The target is a PTS EIIA type-2 domain-containing protein from an uncultured bacterium, possibly represented here by a single domain. Its site is largely helical, bordered by loops and strand residues, and mixes leucines with polar and charged side chains.

Target sequence: MGSKKRVFEQAGVLFEAHLGLARSVIFDSLFAREKLGSTGLGQGVAIPHGRIKGLKQAAGAFMRLASPVPFDSPDGRPVNLLFILLVPEQATEEHLQILSELAQRFSDRAFRENLQQASDVTAVISLFQA

Starting antibody Fv: VH: EVQLVESGGGLIQPGGSLRLSCAASGFKIPQHEMSWVRQAPGKGLEWVSVIDVEGYIFYADSVKGRFTISRDNSKNTLYLQMSSLRAEDTAVYYCARDHILYIEYWGQGTMVTVSS VL: DIQMTQSPFTLSASVGDRVTITCRASQSIGKNLNWYQQKPGKAPKLLIYAADELQSGVPSRFSGSESGTDFTLTISSLQPEDFATYYCQQKNLSSATFGQGTKVEIK

Predicted complex (target, then binder):
């Protein structure tokens, strides 16, 4: 896992396996959005997102990478914490509210540190639910 | 070096129209959220409008229907088209580059005066 | 709509003083609060984002903190260049709201 493209490929595999969405559609949407401008927040975090034809409701997945990857973040830091957000093609204001809330959560240093330290999926889920 | 230079301000009568420009250097406007913020003389800051990386546009209620934000990628320029101007629109107008939850860079502003 | 209420509107202080400015959000906003400095005739400048994160190049005498919906900007030892107006701000991807401002004047 050494590149932004490989991260988006893995996200495609993840969403296909869990939601039945075609992985190439997911990759193409995430990469197309990223080409407009980096979705890196800084502080080792990114929130890649994309619109998916046929999706009925927003879907998200968290990824923690063993090795950080370059993401063209504004602070120049590589990213190892990602929340990938897929939204219905028609969504506009709703998905911006979700993105704003995610950005707000990740702006909290304690939240980022707890995500780095989490030992399993259950711990991660508990952090997002708190 | 990031720079934002506003122009196009001036004196205009109520009901008139005016287009503000903001020339950017050191970055490409379409790759960033861009906003307008205004400040009436002796008053505080008021957010006016934003255009995001994907081209979605939002306005403050006070200007909705009268102002239009846009950008010209070939000129690396942000615009604010103002119409149906009112005395309460009198302000210094700042062009700004946003980063998601905060404003990172500001221009020096251009003054718009709406007066009979 | 989120409203941001700053206090005080005006504050008189001497060089070397510890200065505290307060901003209250009308509802919970987590750590989503920024502080800007504006000197007369100049554009605002970002000081602090995410309640307590110092922007690059901002002196360490500036700090931010929060408790619930109350946010504080502190200048630990006021310098001559710190006489300015300070604004808090909450923003999301589709809107932004500023506080009314606090003018810090020389005593």
């Amino acid at each position: 896992m050494g590149s932004k493209k490989r991260v988006f490929e893995q996200a495609g595999v993840l969403f296909e396996a869990h939601l039945g969405l075609a992985r190439s559609v997911i990759f193409d949407s995430l990469f197309a959005r990223e080409k407009l401008g980096s979705t890196g927040l800084g502080q080792g975090v990114a929130i890649p997102h994309g619109r998916i034809k046929g999706l009925k409701q927003a879907a998200g997945a968290f990824m923690r990478l063993a090795s950080p990857v370059p993401f063209d973040s504004p602070d120049g830091r590589p990213v190892n914490l990602l929340f990938i957000l897929l939204v219905p093609e028609q969504a506009t204001e709703e998905h911006l509210q979700i993105l704003s809330e995610l950005a707000q959560r990740f702006s909290d240093r304690a939240f980022r540190e707890n995500l780095q330290q989490a030992s399993d999926v259950t711990a991660v889920i508990s952090l997002f639910q708190a | 070096e990031v720079q934002l230079v506003e122009s196009g301000g001036g004196l205009i009568q109520p009901g008139g129209s005016l287009r503000l420009s903001c020339a950017a250097s050191g970055f490409k406007i379409p790759q960033h959220e861009m906003s307008w913020v205004r400040q009436a003389p002796g008053k505080g800051l008021e957010w006016v409008s934003v255009i995001d990386v994907e081209g979605y546009i939002f306005y403050a209620d006070s200007v909705k229907g009268r102002f239009t934000i846009s950008r010209d990628n070939s000129k690396n320029t942000l615009y604010l088209q103002m119409s149906s101007l009112r005395a309460e629109d009198t302000a210094v107008y700042y062009c700004a580059r946003d980063h998601i939850l905060y404003i990172e860079y500001w221009g020096q502003g251009t003054m718009v005066t709406v007066s009979s | 709509d989120i409203q941001m209420t700053q206090s005080p509107f005006t504050l008189s202080a001497s060089v070397g003083d510890r200065v505290t400015i307060t901003c209250r959000a009308s509802q919970s906003i987590g750590k989503n609060l920024n502080w800007y400095q504006q000197k007369p005739g100049k554009a605002p400048k970002l000081l602090i984002y995410a309640a307590d994160e110092l922007q690059s190049g901002v002196p360490s005498r500036f700090s931010g903190s929060e408790s619930g919906t109350d946010f504080t900007l502190t200048i630990s030892s006021l310098q001559p260049e710190d006489f300015a107006t300070y604004y808090c701000q909450q923003k999301n991807l589709s809107s932004a709201t500023f506080g009314q401002g606090t003018k810090v004047e020389i005593k």

Binder residues carry the label VH or VL and are numbered sequentially along each chain. All structures and binding changes are computed rather than measured, and reflect how a structure prediction model rates each variant's interface.

The first design changes VL Tyr49 to Ile and VL Asn92 to Thr, and is predicted to boost binding. The threonine rests against target Ser100, which asparagine only grazes, while the isoleucine gives up a marginal contact with target Gln43. Either may contribute, and both enter the baseline, the best design so far.

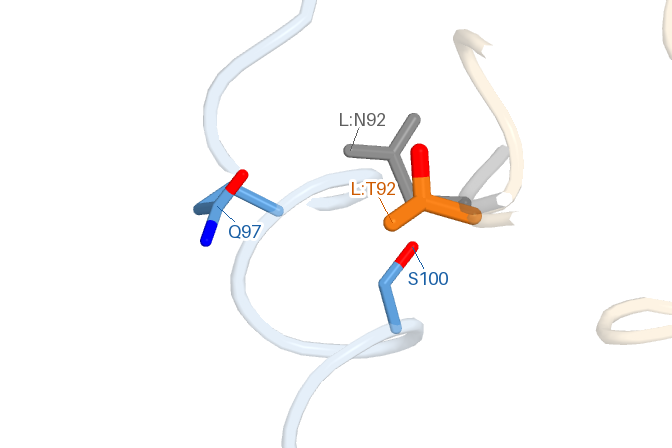
VL Asn92 to Thr beside target Gln97 and Ser100, with the old side chain gray, the new one orange and target residues blue. Only one of the repeated predictions is pictured each time, with dashes for its possible hydrogen bonds; the text follows the consensus of the predictions, so the two can differ.

Changing VH Asp52 to His and VL Gly30 to Tyr is expected to hurt. The tyrosine meets target Gln104, but the histidine finds no stable partner and VL Thr92 leaves target Ser100. VH Glu54 also trades its hydrogen bond to target His95 for bonds to target Arg33 and His49. The baseline stands.

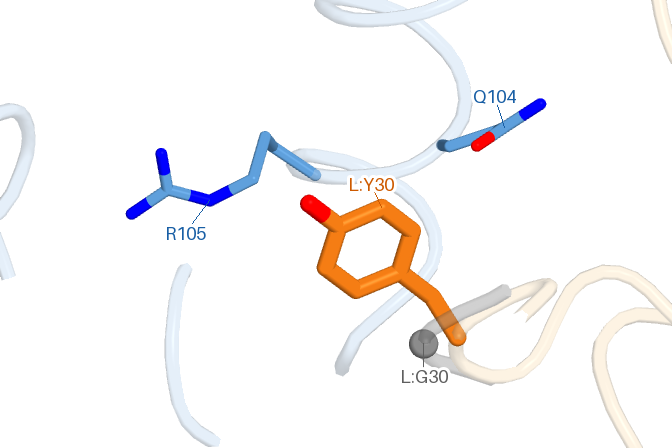
VL Gly30 to Tyr with target Gln104 and Arg105.

VL Gly30 to Lys with VL Glu53 to Val is predicted to diminish binding sharply. Valine cannot keep the salt bridges to target Arg109 and Arg112, a plausible cause. The lysine contacts target Gln104 and brings a positive charge near target Arg105. Neither substitution is kept.

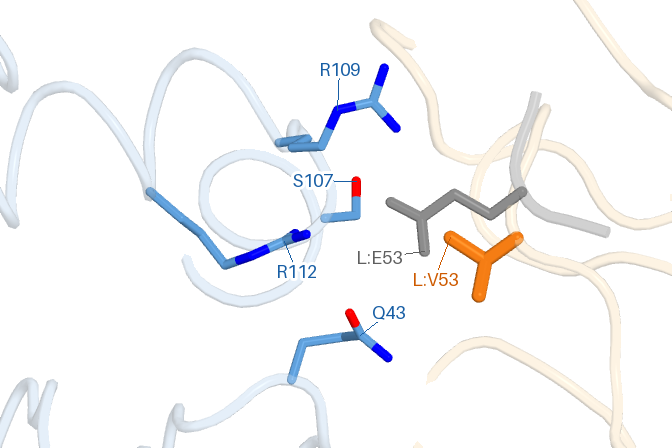
VL Glu53 to Val with target Gln43, Arg109 and Arg112.

Substituting VH Ile100 to Tyr and VL Ser94 to Leu is expected to help. The tyrosine retains target Leu41 and reaches target Ala103, and neighbouring VH Leu101 gains target Ser100. Where serine has no lasting contact, VL Leu94 lies against target Glu93, Leu96 and Gln97. The larger side chains probably bury more surface, and both join the baseline.

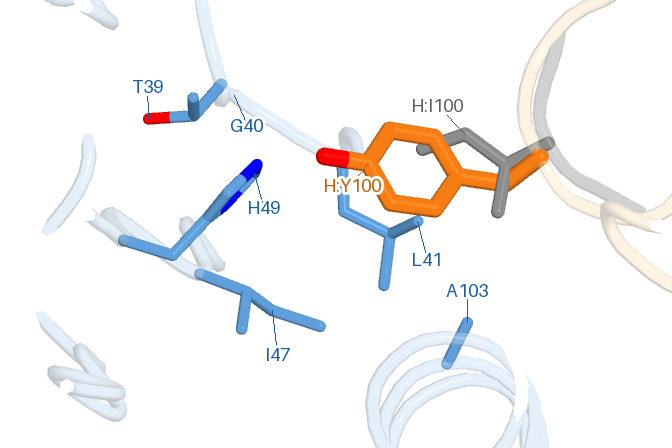
VH Ile100 to Tyr with target Thr39, Leu41 and Ala103.

VH Asp52 to His, combined with the reversion of VH Tyr100 to Ile, leaves predicted binding about level. Histidine, like aspartate, only brushes target Leu96, while isoleucine keeps target Leu41 but loses Ala103. That contact thus seems dispensable here. The baseline retains VH Asp52 and Tyr100.

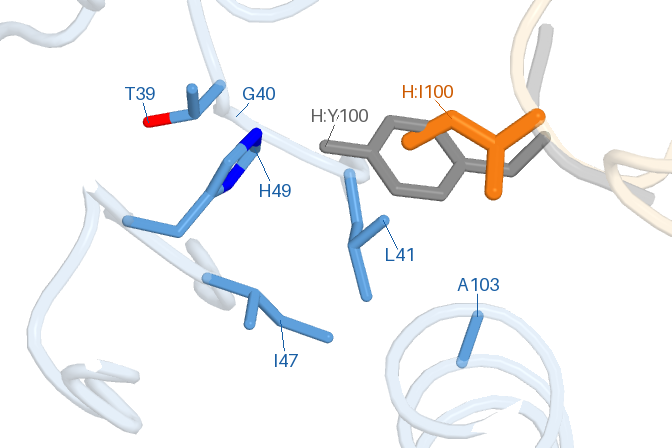
VH Tyr100 to Ile with target Thr39, Leu41 and Ala103.

Changing VH Tyr100 to Gly and VH Glu104 to Gly is expected to hurt severely. The complex cannot be modelled reliably, so its contacts are unknown. Removing the ring from target Leu41 and Ala103 may be costly, and two glycines may loosen CDR-H3; the glutamate itself only skims target Pro74. The design is dropped.

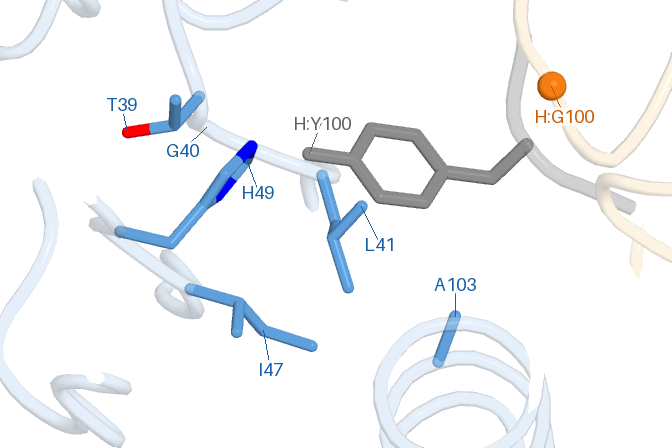
VH Tyr100 to Gly with target Gly40, Leu41 and Ala103.

A design carrying VH Asp52 to Phe and VL Ala50 to Thr is predicted to diminish binding. Phenylalanine gains packing against target Leu96, and threonine keeps the contact with target Ser107. The cost may lie elsewhere: VL Lys31 leaves target Asp108 for the vicinity of the like-charged Arg109, and VH Glu54 again switches partners. The baseline is unchanged.

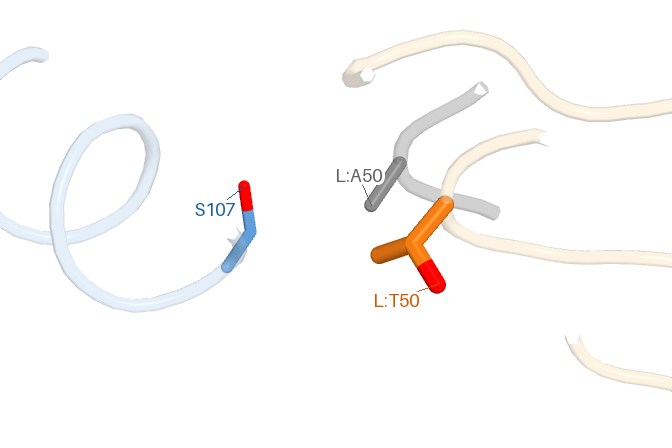
VL Ala50 to Thr with target Ser107.

VH Gln31 to Leu and VH Tyr56 to Trp are together expected to hurt. Leucine settles against target Leu36, but tryptophan keeps only target Thr92, losing tyrosine's hydrogen bond to target Arg51 and its packing there and on His95 and Leu96. The bulkier ring may fit this partly polar patch poorly. Neither is retained.

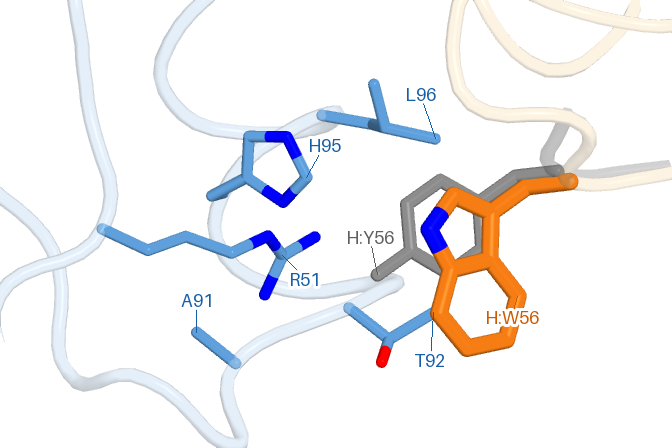
VH Tyr56 to Trp with target Arg51, Thr92, His95 and Leu96.

With VL Ile29 to Val and VL Thr92 to Asp, little change in binding is predicted. VL residue 29 bonds to target Gln104 through its backbone, which valine preserves. Aspartate loosens the contact with target Ser100 at no evident net cost. The baseline stays.

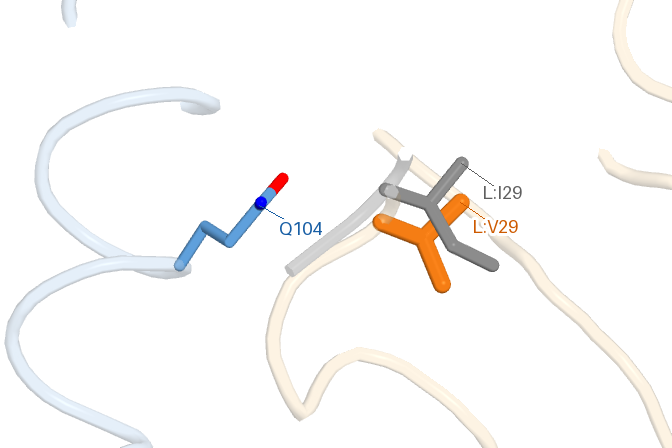
VL Ile29 to Val with target Gln104.

Changing VH Tyr56 to Asp and VH Phe58 to Met is expected to be roughly neutral. Aspartate forms a salt bridge with target Arg51 and a hydrogen bond to target His95, while methionine holds target Glu93 but not Leu96. The new polar bonds may offset the lost aromatic packing. The pair is not carried forward.

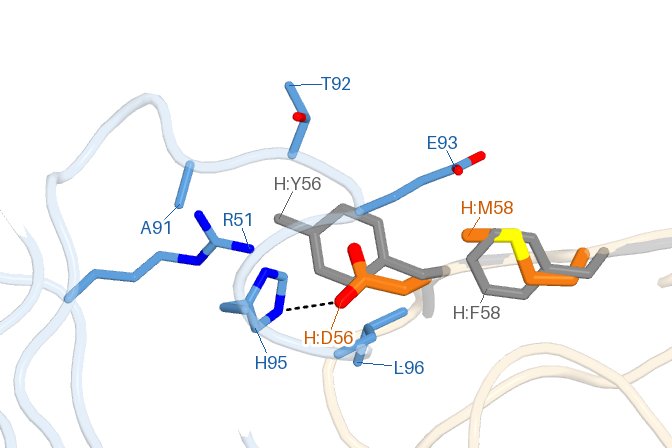
VH Tyr56 to Asp and VH Phe58 to Met with target Arg51, Glu93, His95 and Leu96.

VH Glu104 to Asp with VL Ile29 to Val makes no appreciable difference to predicted binding. The shorter acid sheds a faint contact with target Pro74, and the backbone bond to target Gln104 again survives. The baseline holds.

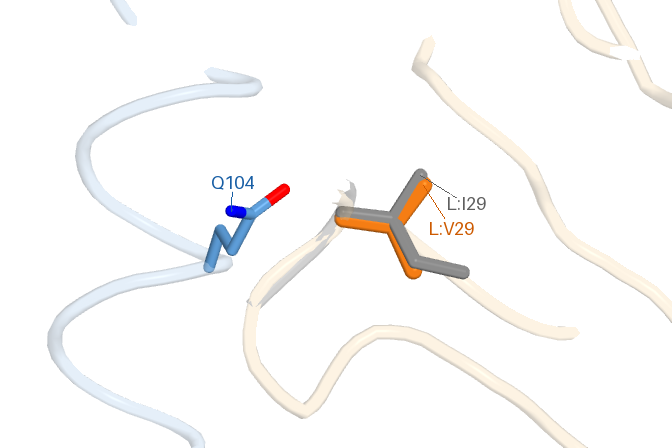
VL Ile29 to Val beside target Gln104.

Substituting VH His99 to Met and VH Leu101 to Arg is predicted to diminish binding greatly, and no dependable arrangement of the complex emerges. Methionine's side chain cannot reproduce histidine's hydrogen bond to the backbone of target Leu41. Arginine would put charge and bulk where leucine fits against target Ser100, Ala103 and Gln104. Either could be responsible, and both are discarded.

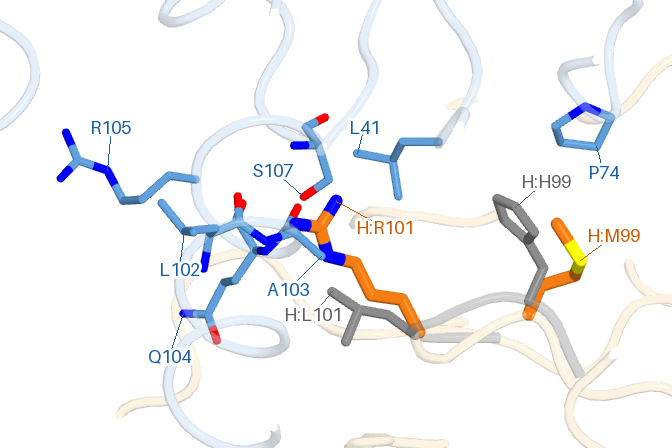
VH His99 to Met and VH Leu101 to Arg, overlaid on the baseline's pose, with target Leu41, Pro74, Ala103 and Gln104.

VH Tyr100 to Met plus VL Thr92 to Gln is expected to hurt substantially. Methionine keeps target Leu41 without Ala103, and glutamine scarcely reaches target Ser100. Earlier designs tolerate similar losses, so these do not explain the drop. A shift of the VH His99 hydrogen bond from target Leu41 to Gly40 may contribute. The baseline remains.

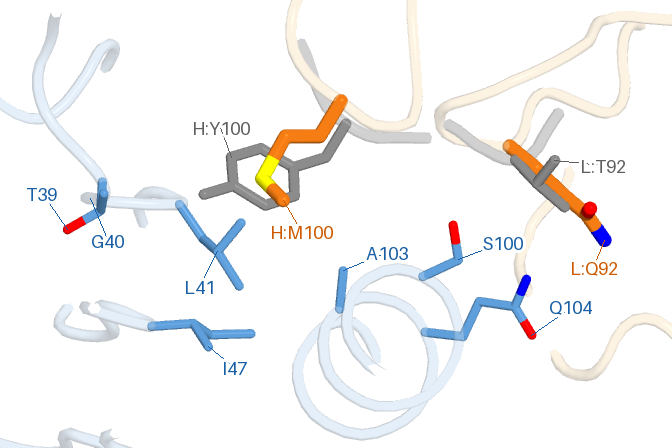
VH Tyr100 to Met and VL Thr92 to Gln with target Leu41, Ser100 and Ala103.

Changing VH Tyr100 to Asn and VH Tyr102 to Trp is predicted to diminish binding steeply. The small, polar asparagine hardly meets target Leu41, and neither ring at VH position 102 steadily contacts the target. Lost hydrophobic packing is a likely cause, though tryptophan could disturb the loop. Neither is adopted.

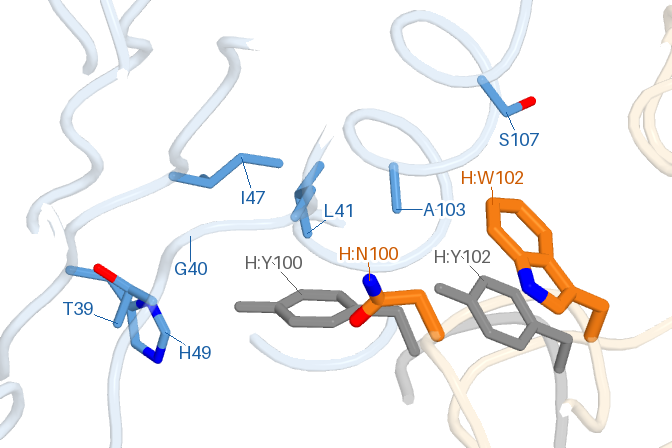
VH Tyr100 to Asn and VH Tyr102 to Trp with target Leu41, Ala103 and Ser107.

VH Glu33 to Asp with VL Gly30 to Arg is expected to help. Neither acid has a steady target partner, and the arginine lies against target Arg105 despite their like charges. VH Tyr100 gains target Thr39, while VL Ile29 and Thr92 lose their contacts with target Gln104 and Ser100. These mixed changes do not clearly explain the gain. Both substitutions enter the baseline.

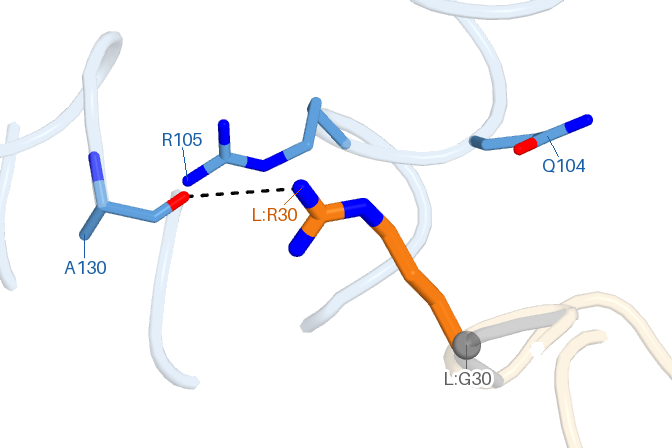
VL Gly30 to Arg with target Gln104, Arg105 and Ala130.

This design is the best overall and is predicted to bind far better than the start. It carries VH Glu33 to Asp and Ile100 to Tyr, with VL Gly30 to Arg, Tyr49 to Ile, Asn92 to Thr and Ser94 to Leu.

Final sequence: VH: EVQLVESGGGLIQPGGSLRLSCAASGFKIPQHDMSWVRQAPGKGLEWVSVIDVEGYIFYADSVKGRFTISRDNSKNTLYLQMSSLRAEDTAVYYCARDHYLYIEYWGQGTMVTVSS VL: DIQMTQSPFTLSASVGDRVTITCRASQSIRKNLNWYQQKPGKAPKLLIIAADELQSGVPSRFSGSESGTDFTLTISSLQPEDFATYYCQQKTLLSATFGQGTKVEIK

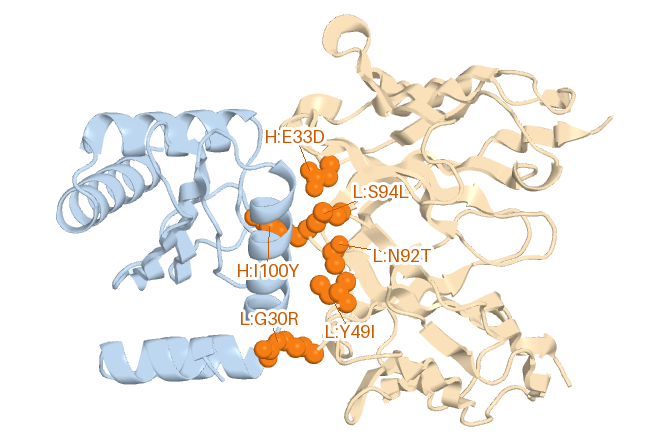
The final complex, with the target pale blue, the binder pale orange and side chains that differ from the start as orange spheres.

Because substitutions come in pairs, preferences at single positions are inferences. The predictions favor a CDR-H3 in which VH His99 hydrogen bonds to the backbone around target Leu41, VH position 100 covers that leucine with tyrosine or isoleucine, and VH Leu101 rests by target Ala103. They also favor hydrophobic side chains around target Leu96, notably VL Leu93 and Leu94. Target Arg109 and Arg112 suit an acid at VL position 53, and target Arg51 suits a hydrogen bond acceptor, tyrosine or aspartate, at VH position 56. The predictions disfavor designs with glycine, asparagine or methionine at VH position 100, tryptophan at VH position 56, valine in place of VL Glu53, or methionine and arginine together in place of VH His99 and Leu101.